Target: large ribosomal subunit protein uL10, from Bacteria.

Target sequence: MLLTRENKTQKIEELTKLFSSSGAVVVSNYSKLSATEITDLRKQLNGQGIKLVVAKNSLVKIVLEKLARSMPEGILDQPIAIAFGADEVETSKILYEFSKANENLKILGGIVNSENTNAAQIKALALLPGRDELYAKVVGSIAAPISGFVNVVGGNLRGLVSVLGQYQSKIK
Starting binder, a nanobody: QVQLVESGGGLVQAGGSLRLSCAASGFTFDIAFMYWYRQAPGKEREWVAAINPNGGSTEYADSVKGRFTISRDNAKNTVYLQMNSLKPEDTAVYYCYVLEFFDYWGQGTQVTVSA

Predicted structure:
């Protein structure tokens, strides 16, 4: 009723593009955020090419059904803001660091590399070295290919970094 | 199509009051963060006030704090700016702005405060 049919269709199309093209989708509850806090968050995310969207949950449900995807239970029952980024560690880091500085943002979970990801896994991703930092550590210690890291979800990426650290220890 | 239409501007003497309205349509108003900005002649557009979707959180630029009050009526898809104790430096075009999928600006309403 508040949206025309054409406007609703346009928003569904835009959300579909974002869900389909993003390597990381991170969902947070914005209900306690002030307007300047969400503007600051959006500015930080935009600086890294990450799009922050506030959308009606009924539209998000339609898009997820269209893509034959789901989200962890309970996420779409509350007011959410959705971050769409290419890099799961970078996206998770910005949101996690923001949530540490601003108690009013609560990370709920998301979708990373087409897998449902809970809030603990998002926080674990945020604690990993960034791709550039990880490349520097591996190149500086061991000349090994790290191309497989970028497809690892949360705990898998952390596990792979731990294995590389163990190799470094063996070489000593 | 998103539309933001400001109204309520005009000429007022210093110390007076005005109430601005911004009628919104074409988006889901009750999940949107709403903002007032202003632009004085020869100056950059500056933020004035902001309000979260349910109206529970409001924020103000230091220059207007204590004098201006932002509010919203989600049943009427309208955001308001009550401006009290107006000063000549409050003279500007006042713009409504919404943060949602896209950035949208209203056309603005002129506020002129005479000495």
């Amino acid at each position: 009723m508040l949206l025309t049919r054409e406007n609703k269709t346009q928003k569904i199309e835009e959300l579909t593009k974002l869900f389909s093209s993003s390597g990381a989708v991170v969902v947070s509850n914005y209900s306690k955020l002030s307007a300047t806090e969400i503007t600051d968050l959006r500015k930080q995310l935009n600086g890294q090419g990450i799009k922050l969207v506030v959308a009606k949950n009924s539209l998000v449900k339609i898009v997820l059904e269209k893509l034959a995807r789901s989200m962890p239970e309970g996420i779409l029952d509350q007011p959410i803001a959705i971050a769409f980024g290419a890099d799961e560690v970078e996206t998770s880091k910005i949101l996690y660091e923001f949530s540490k500085a601003n108690e009013n943002l609560k990370i709920l979970g998301g979708i990373v590399n087409s897998e449902n990801t809970n809030a603990a896994q998002i926080k674990a991703l945020a604690l990993l070295p960034g791709r550039d930092e990880l490349y520097a550590k591996v190149v500086g210690s061991i000349a090994a290919p790290i191309s497989g890291f970028v497809n690892v979800v949360g705990g898998n990426l952390r596990g792979l970094v731990s294995v590389l650290g163990q190799y470094q220890s063996k070489i000593k | 199509q998103v539309q933001l239409v400001e109204s309520g501007g005009g000429l007022v003497q210093a110390g007076g009051s005005l109430r601005l309205s911004c009628a919104a349509s074409g988006f889901t108003f009750d999940i949107a963060f709403m903002y007032w900005y202003r632009q004085a002649p020869g100056k950059e557009r500056e933020w004035v006030a902001a309000i979260n979707p349910n109206g529970g959180s409001t924020e103000y630029a230091d220059s207007v704090k204590g004098r201006f009050t932002i509010s919203r009526d989600n049943a009427k898809n309208t955001v308001y700016l009550q401006m009290n104790s107006l000063k000549p430096e409050d003279t500007a075009v006042y713009y409504c702005y919404v943060l949602e999928f896209f950035d949208y600006w209203g056309q603005g309403t002129q506020v002129t405060v005479s000495a």

The binding effects reported here were computed from predicted structures; none was measured.

## Round 1: Y35T and S57G

Should Y35T and S57G be adopted together, the target is predicted to be held far more weakly. The starting design stayed the reference.

In the reference, the binder's Tyr35 (CDR1) lay against target Ala35 and hydrogen-bonded to that residue's backbone and to target Thr39. Ser57 (CDR2) rested on target Ser34. With both mutations, the model could not place either new residue reliably. Threonine is smaller than tyrosine and has no ring, so it probably could not span the same contacts, though the share owed to S57G is unknown.

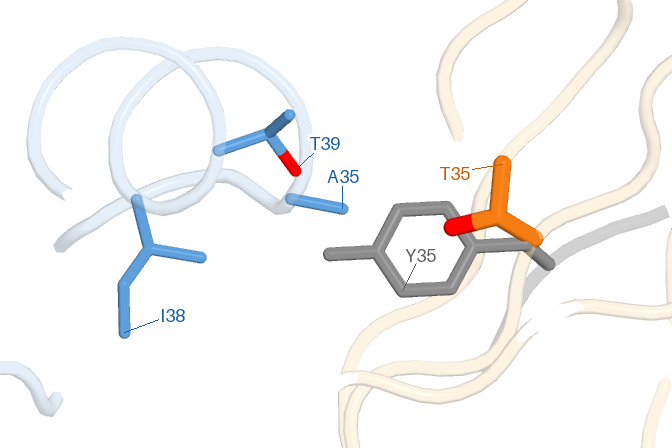
Close-up of Y35T, with the old side chain in gray, the new one in orange and target residues Ala35, Ile38 and Thr39 in blue. The close-ups each come from a single predicted structure, whose polar contacts are dashed; the text goes by what most predictions agree on, which may be fewer bonds.

## Round 2: T28D and F101L

The predicted effect of T28D with F101L on binding was positive. The double mutant became the reference.

Binder Thr28 (CDR1) had only grazed target Leu3, Lys11 and Lys56; Asp28 settled against Lys56. In CDR3, Leu101 kept the contacts of Phe101 with target Lys11, Glu14, Leu15 and Val53, but lost a backbone hydrogen bond to Lys51. A negative charge near two lysines is a likely source of the gain, although the pair was not separated.

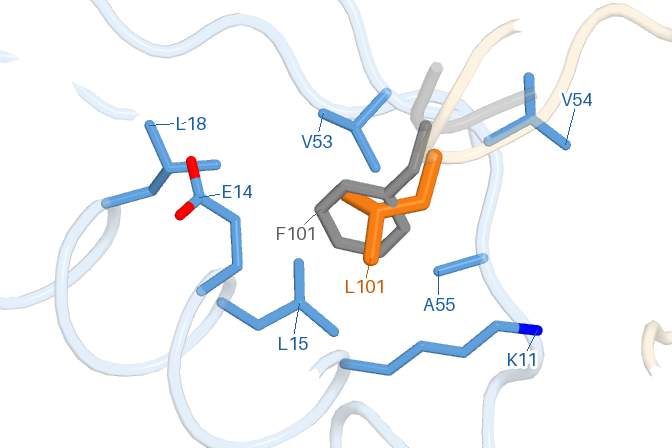
Close-up of F101L, with target residues Lys11, Glu14, Leu15, Leu18, Val53, Val54 and Ala55.

## Round 3: E59H

E59H vs. the reference: far weaker, by prediction. The reference was unchanged.

Glu59, in CDR2, had hydrogen-bonded to target Ser34 and Thr36 and to the backbones of Ala35 and Thr36, while also resting on Thr36. His59 had no dependable placement in the model. This was a single mutation, so the loss belongs to position 59. Histidine lacks glutamate's carboxylate, and probably could not rebuild that set of hydrogen bonds.

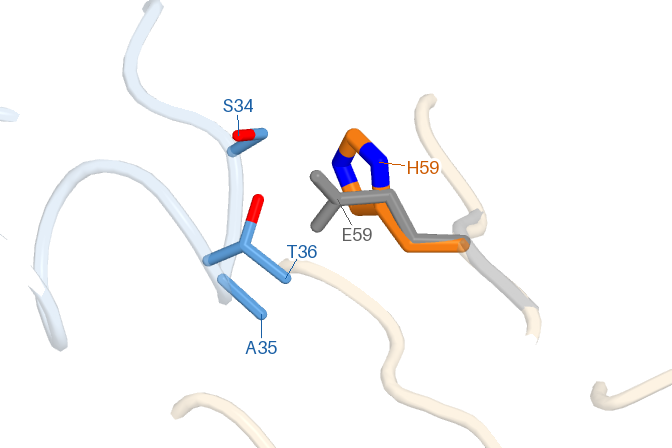
Close-up of E59H, the variant laid onto the earlier design's pose, with target residues Ser34, Ala35 and Thr36.

## Round 4: L101Q and F102Y

The L101Q/F102Y mutant was predicted to bind the target less avidly than the reference, which was therefore kept.

Leu101 had sat against target Lys11, Glu14, Leu15 and Val53. Gln101 made only passing contact with Glu14, Leu18 and Lys51. Next to it, Phe102 had rested on Glu14, whereas Tyr102 just skimmed Lys51. Binder Asp103 also lost its salt bridge with target Arg42, while Asp28 gained a contact with Leu3. A polar glutamine probably suited the greasy part of this site, Leu15 and Val53, less well than leucine did.

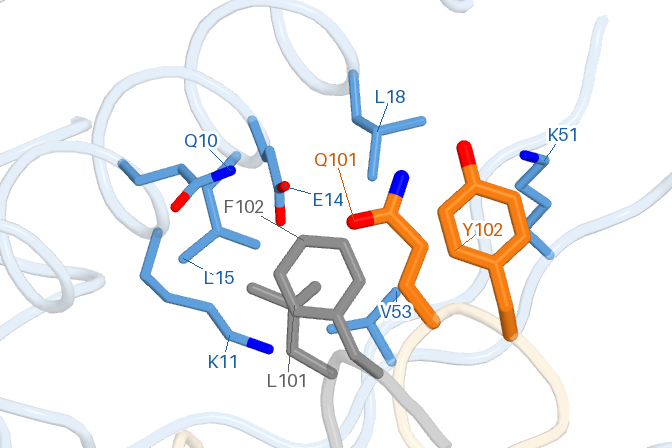
Close-up of L101Q and F102Y, with target residues Gln10, Lys11, Glu14, Leu15, Leu18, Lys51 and Val53.

## Round 5: A50Y and Y97D

Mutations: A50Y and Y97D. Predicted effect on the binder's hold on the target: far looser. The reference stood.

Ala50 (CDR2) had brushed target Ala35, and Tyr97 (CDR3) had brushed target Arg42. Neither replacement could be placed with confidence. Tyrosine is much larger than alanine, so crowding at position 50 is a plausible cause, but this round could not separate it from the change at position 97.

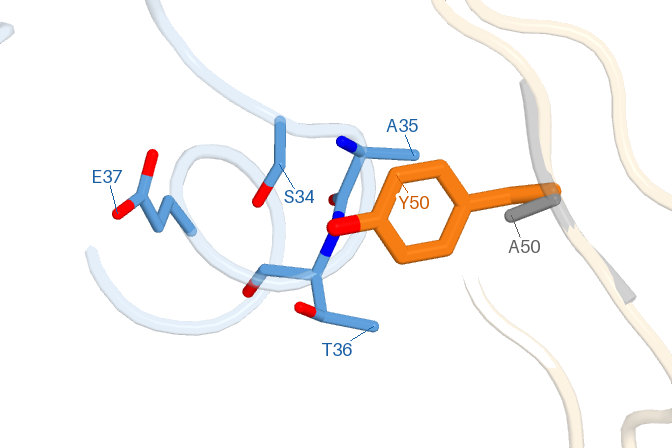
Close-up of A50Y, the variant laid onto the earlier design's pose, with target residues Ser34, Ala35, Thr36 and Glu37.

## Round 6: Y97I and E100S

In the prediction, Y97I with E100S rendered the binder less potent at binding the target. The reference was retained.

Glu100, in CDR3, had formed a salt bridge with target Lys11; Ser100 merely grazed Leu52. Ile97 lost the light touch that Tyr97 had on Arg42. Serine carries no charge and cannot form a salt bridge with a lysine, which probably accounts for part of the loss.

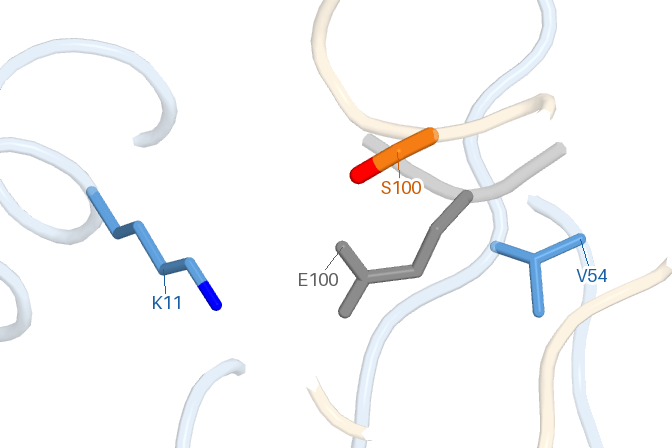
Close-up of E100S, with target residues Lys11 and Val54.

## Round 7: E59I and L99F

Should E59I and L99F be adopted, the target is predicted to be held far more weakly. The reference did not change.

Ile59 still lay against target Ala35 and Thr36, but all of Glu59's hydrogen bonds were gone. In CDR3, Phe99 kept Leu99's contact with Arg42 and added Val54. Elsewhere, binder Asp28, Asp30 and Ile31 all lost their contacts with Lys56, while Ser57 gained a hydrogen bond to the backbone of Ala35. Isoleucine's side chain cannot hydrogen-bond, so touching the same surface was probably not enough.

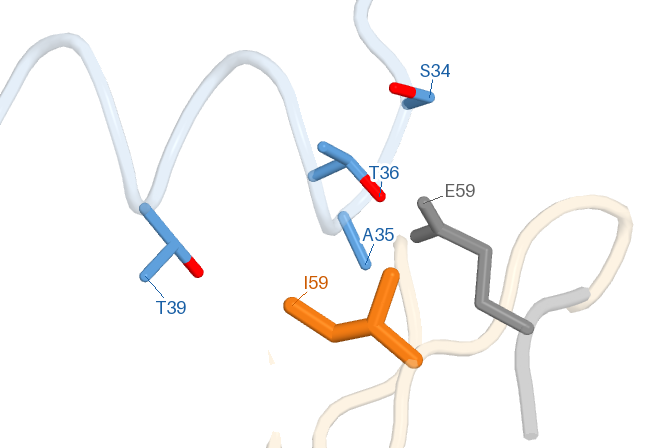
Close-up of E59I, with target residues Ser34, Ala35, Thr36 and Thr39.

## Round 8: G26H and L99M

The predicted effect of G26H with L99M on binding was positive, and the double mutant became the reference.

Gly26 (CDR1) had only skimmed target Asn7 and Lys11; His26 lay firmly against Asn7. Met99 kept the contact with Arg42 and added Ile38. Both new side chains are larger than the ones they replaced, which probably allowed the extra contact. The two contributions were not separated.

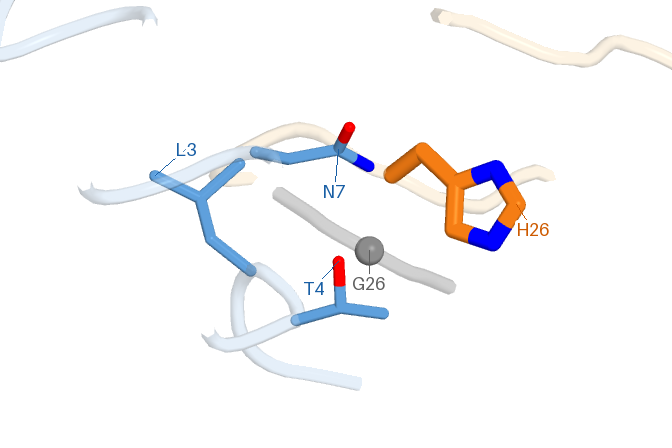
Close-up of G26H, with target residues Leu3, Thr4 and Asn7.

## Round 9: A50V

A50V vs. the reference: far weaker, by prediction. The reference was kept.

Ala50 had made only slight contact with target Ala35, and Val50 had no reliable placement. Here the mutation stood alone, so the loss belongs to position 50. Valine is only modestly larger than alanine, which suggests that this spot has little spare room.

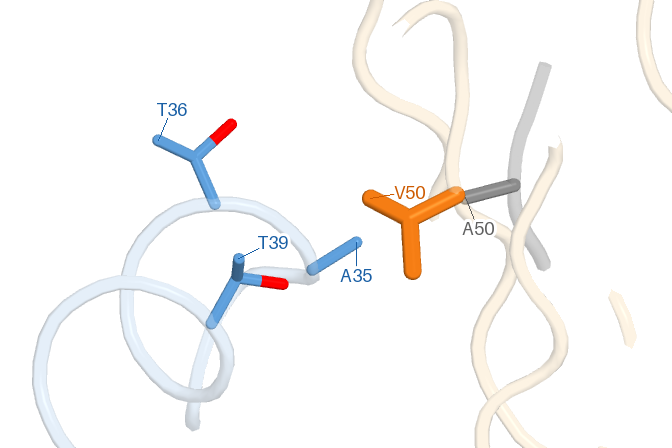
Close-up of A50V, with target residues Ala35, Thr36 and Thr39.

## Round 10: P53K and Y97S

The P53K/Y97S mutant was predicted to bind the target far less avidly than the reference, which stayed in place.

Pro53 (CDR2) had lightly touched target Tyr30, and Tyr97 had lightly touched Arg42. The model settled on no dependable position for Lys53 or Ser97. Such faint contacts do not explain so large a loss, and the two mutations cannot be told apart.

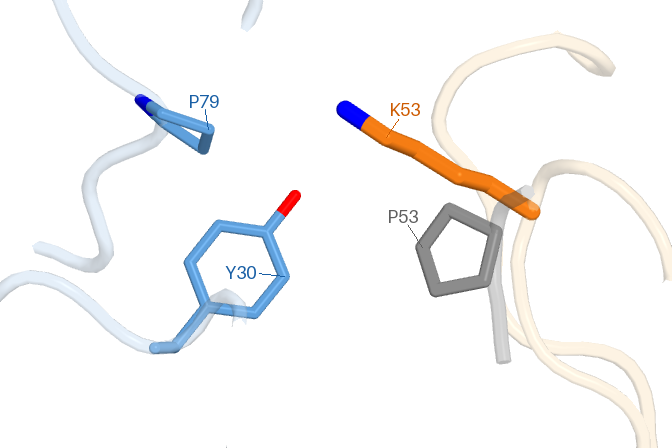
Close-up of P53K, with target residues Tyr30 and Pro79.

## Round 11: F33M and F102Y

Mutations: F33M and F102Y. Predicted effect on the binder's hold on the target: far looser. The reference held.

Phe33, in CDR1, had rested on target Tyr30, Ser34, Ala35 and Ile38. Phe102 had only glanced against Arg42 and Lys51. Neither Met33 nor Tyr102 was placed with confidence. Methionine is greasy but has no aromatic ring, a possible reason for the loss if position 33 was the cause.

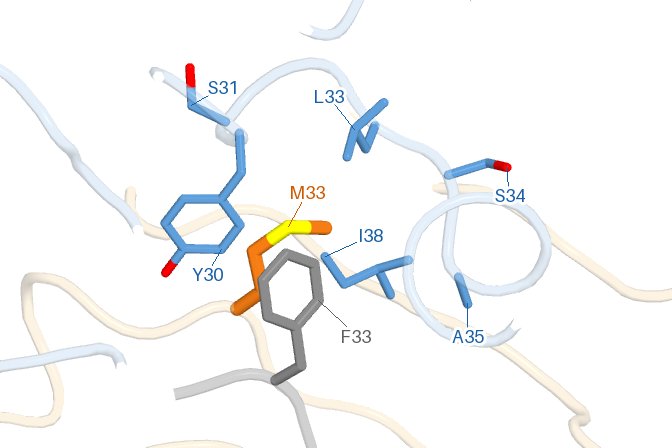
Close-up of F33M, with target residues Tyr30, Ser31, Leu33, Ser34, Ala35 and Ile38.

## Round 12: D28T and M99L

In the prediction, D28T with M99L rendered the binder less potent at binding the target. The reference was unchanged.

Asp28 had by now formed a salt bridge with target Lys11 while resting on Lys56; Thr28 only grazed both. Leu99 kept Arg42 but lost Ile38. New contacts from Phe102 to Glu14 and Lys51 did not make up the difference. Threonine is uncharged, so losing the attraction to the lysines probably contributed.

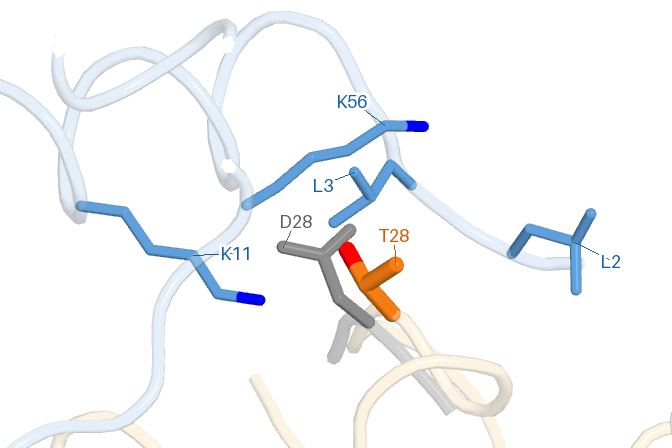
Close-up of D28T, with target residues Leu2, Leu3, Lys11 and Lys56.

## Round 13: F33V and L101I

Should F33V and L101I be adopted, the target is predicted to be held far more weakly. The reference remained.

Phe33 had kept its contacts with target Tyr30, Ser34, Ala35 and Ile38. Leu101 had rested on Glu14, Lys51 and Val53, with a backbone hydrogen bond to Lys51. Neither replacement had a trustworthy placement. Valine is smaller than phenylalanine and not aromatic, so it probably filled less of the space at position 33; the part played by L101I is unknown.

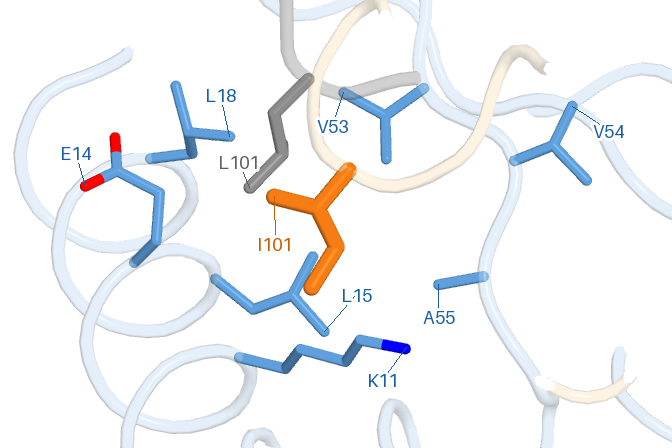
Close-up of L101I, with target residues Lys11, Glu14, Leu15, Leu18, Val53, Val54 and Ala55.

## Round 14: P53F and L101F

The predicted effect of P53F with L101F on binding was positive. The double mutant became the reference.

Phe53 lay against target Tyr30 and Ser31, where Pro53 had only touched Tyr30. Phe101 rested on Lys11, Glu14, Leu15, Val53 and Ala55, and exchanged the backbone hydrogen bond to Lys51 for one with Val54. Ile31 gained a backbone hydrogen bond to Tyr30, and Phe102 gained contacts with Gln10 and Lys11; Gln1 lost its backbone hydrogen bond to Asn7. Larger aromatic side chains probably covered more of the target, but the credit stays shared.

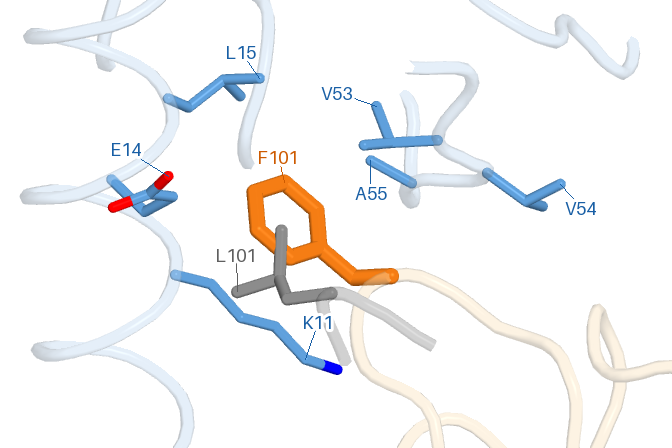
Close-up of L101F, the old binder laid onto the new pose, with target residues Lys11, Glu14, Leu15, Val53, Val54 and Ala55.

## Round 15: M34A

M34A vs. the reference: stronger, by prediction. The mutant became the reference.

Position 34 is in CDR1, yet neither Met34 nor Ala34 held any lasting contact with the target. The only recorded shifts were losses: His26 left target Thr4, and Phe101 left Ala55. The contacts therefore do not explain the gain.

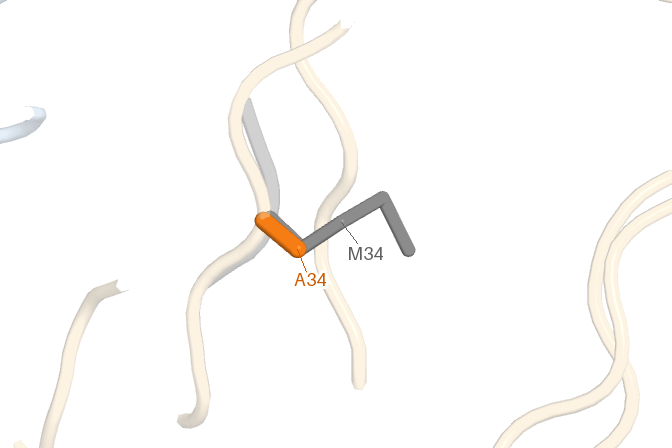
Close-up of M34A, with no target residue close enough to be drawn.

## Round 16: F33Y and E100D

The F33Y/E100D mutant was predicted to bind the target far less avidly than the reference, which was kept.

Tyr33 retained all of Phe33's contacts, added Leu33, and hydrogen-bonded to the backbones of target Tyr30 and Leu33. Asp100 preserved the salt bridge with Lys11. Val2 gained Asn7, and Ser57 lost Ser34. On contacts alone this looked no poorer, so the large loss remains unexplained.

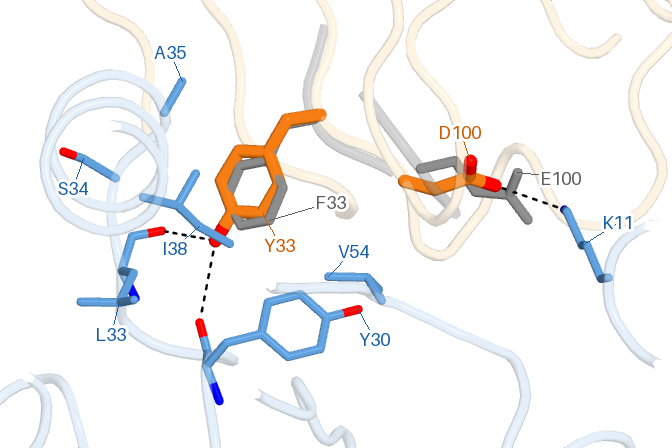
Close-up of F33Y and E100D, with target residues Lys11, Tyr30, Leu33, Ser34, Ala35, Ile38 and Val54.

## Round 17: H26K and N52K

Mutations: H26K and N52K. Predicted effect on the binder's hold on the target: looser. The reference stood.

His26 had rested on target Leu3; Lys26 only skimmed Met1 through Thr4. In CDR2, Asn52 had lain against Ser34, while Lys52 moved to Leu33 and hydrogen-bonded to the backbones of Ser31 and Leu33. Asp28 exchanged its salt bridge with Lys11 for one with Lys56, Phe101 regained Ala55, Ile31 lost its backbone hydrogen bond to Tyr30, and Phe33 lost Ser34. Adding positive charge to a binder that faces target lysines was probably unhelpful.

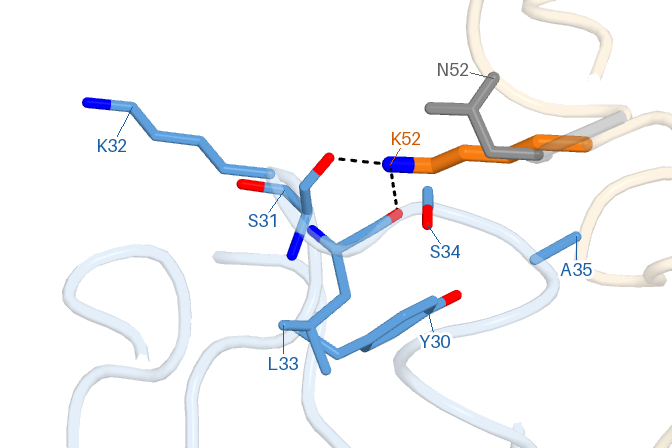
Close-up of N52K, with target residues Tyr30, Ser31, Lys32, Leu33, Ser34 and Ala35.

## Final design

The M34A mutant from round 15 was the overall best, predicted to bind far more strongly than the start. It differed from the start by G26H, T28D, M34A, P53F and L99M; position 101 had returned to phenylalanine.

Final binder: QVQLVESGGGLVQAGGSLRLSCAASHFDFDIAFAYWYRQAPGKEREWVAAINFNGGSTEYADSVKGRFTISRDNAKNTVYLQMNSLKPEDTAVYYCYVMEFFDYWGQGTQVTVSA

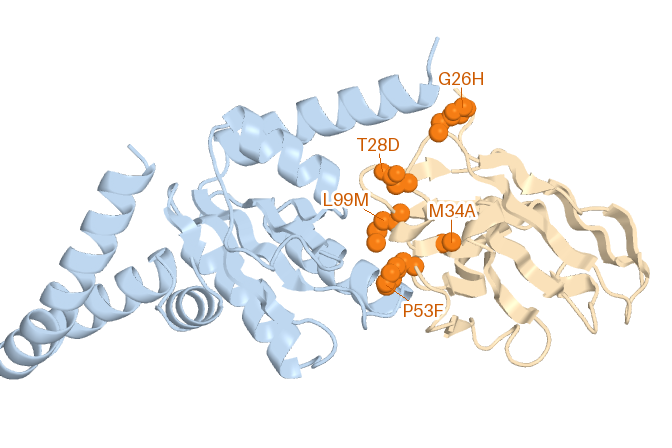
The whole final complex, with the target in pale blue, the binder in pale orange and the side chains that differ from the start as orange spheres.

## What this target wants from a binder

The predictions favor a binder that matches both the charged and the greasy parts of this site. Glu59 has the clearest case: histidine alone was far worse, and isoleucine, tested with L99F, was too. An acidic, hydrogen-bonding side chain is favored there, facing target Ser34 to Thr36. Position 50 should stay small, since valine alone was costly.

Phe33 is best left alone. Methionine, valine and tyrosine all came with large losses, though always beside a second mutation. Tyr35 also looks worth keeping, on the evidence of one paired test. At position 101, phenylalanine or leucine is favored over glutamine, with isoleucine less certain because it was tested beside F33V.

Near target Lys11 and Lys56, acidic side chains are favored: aspartate at 28 and glutamate at 100. Shortening the latter to aspartate kept the salt bridge, but in a pair that fared far worse. Histidine at 26, phenylalanine at 53 and methionine at 99 all arrived in winning pairs, so their separate worth is unproven. Lysine at 26, 52 or 53 appeared only in losing pairs and is best avoided. Alanine at 34 helped on its own, for reasons the contacts do not show.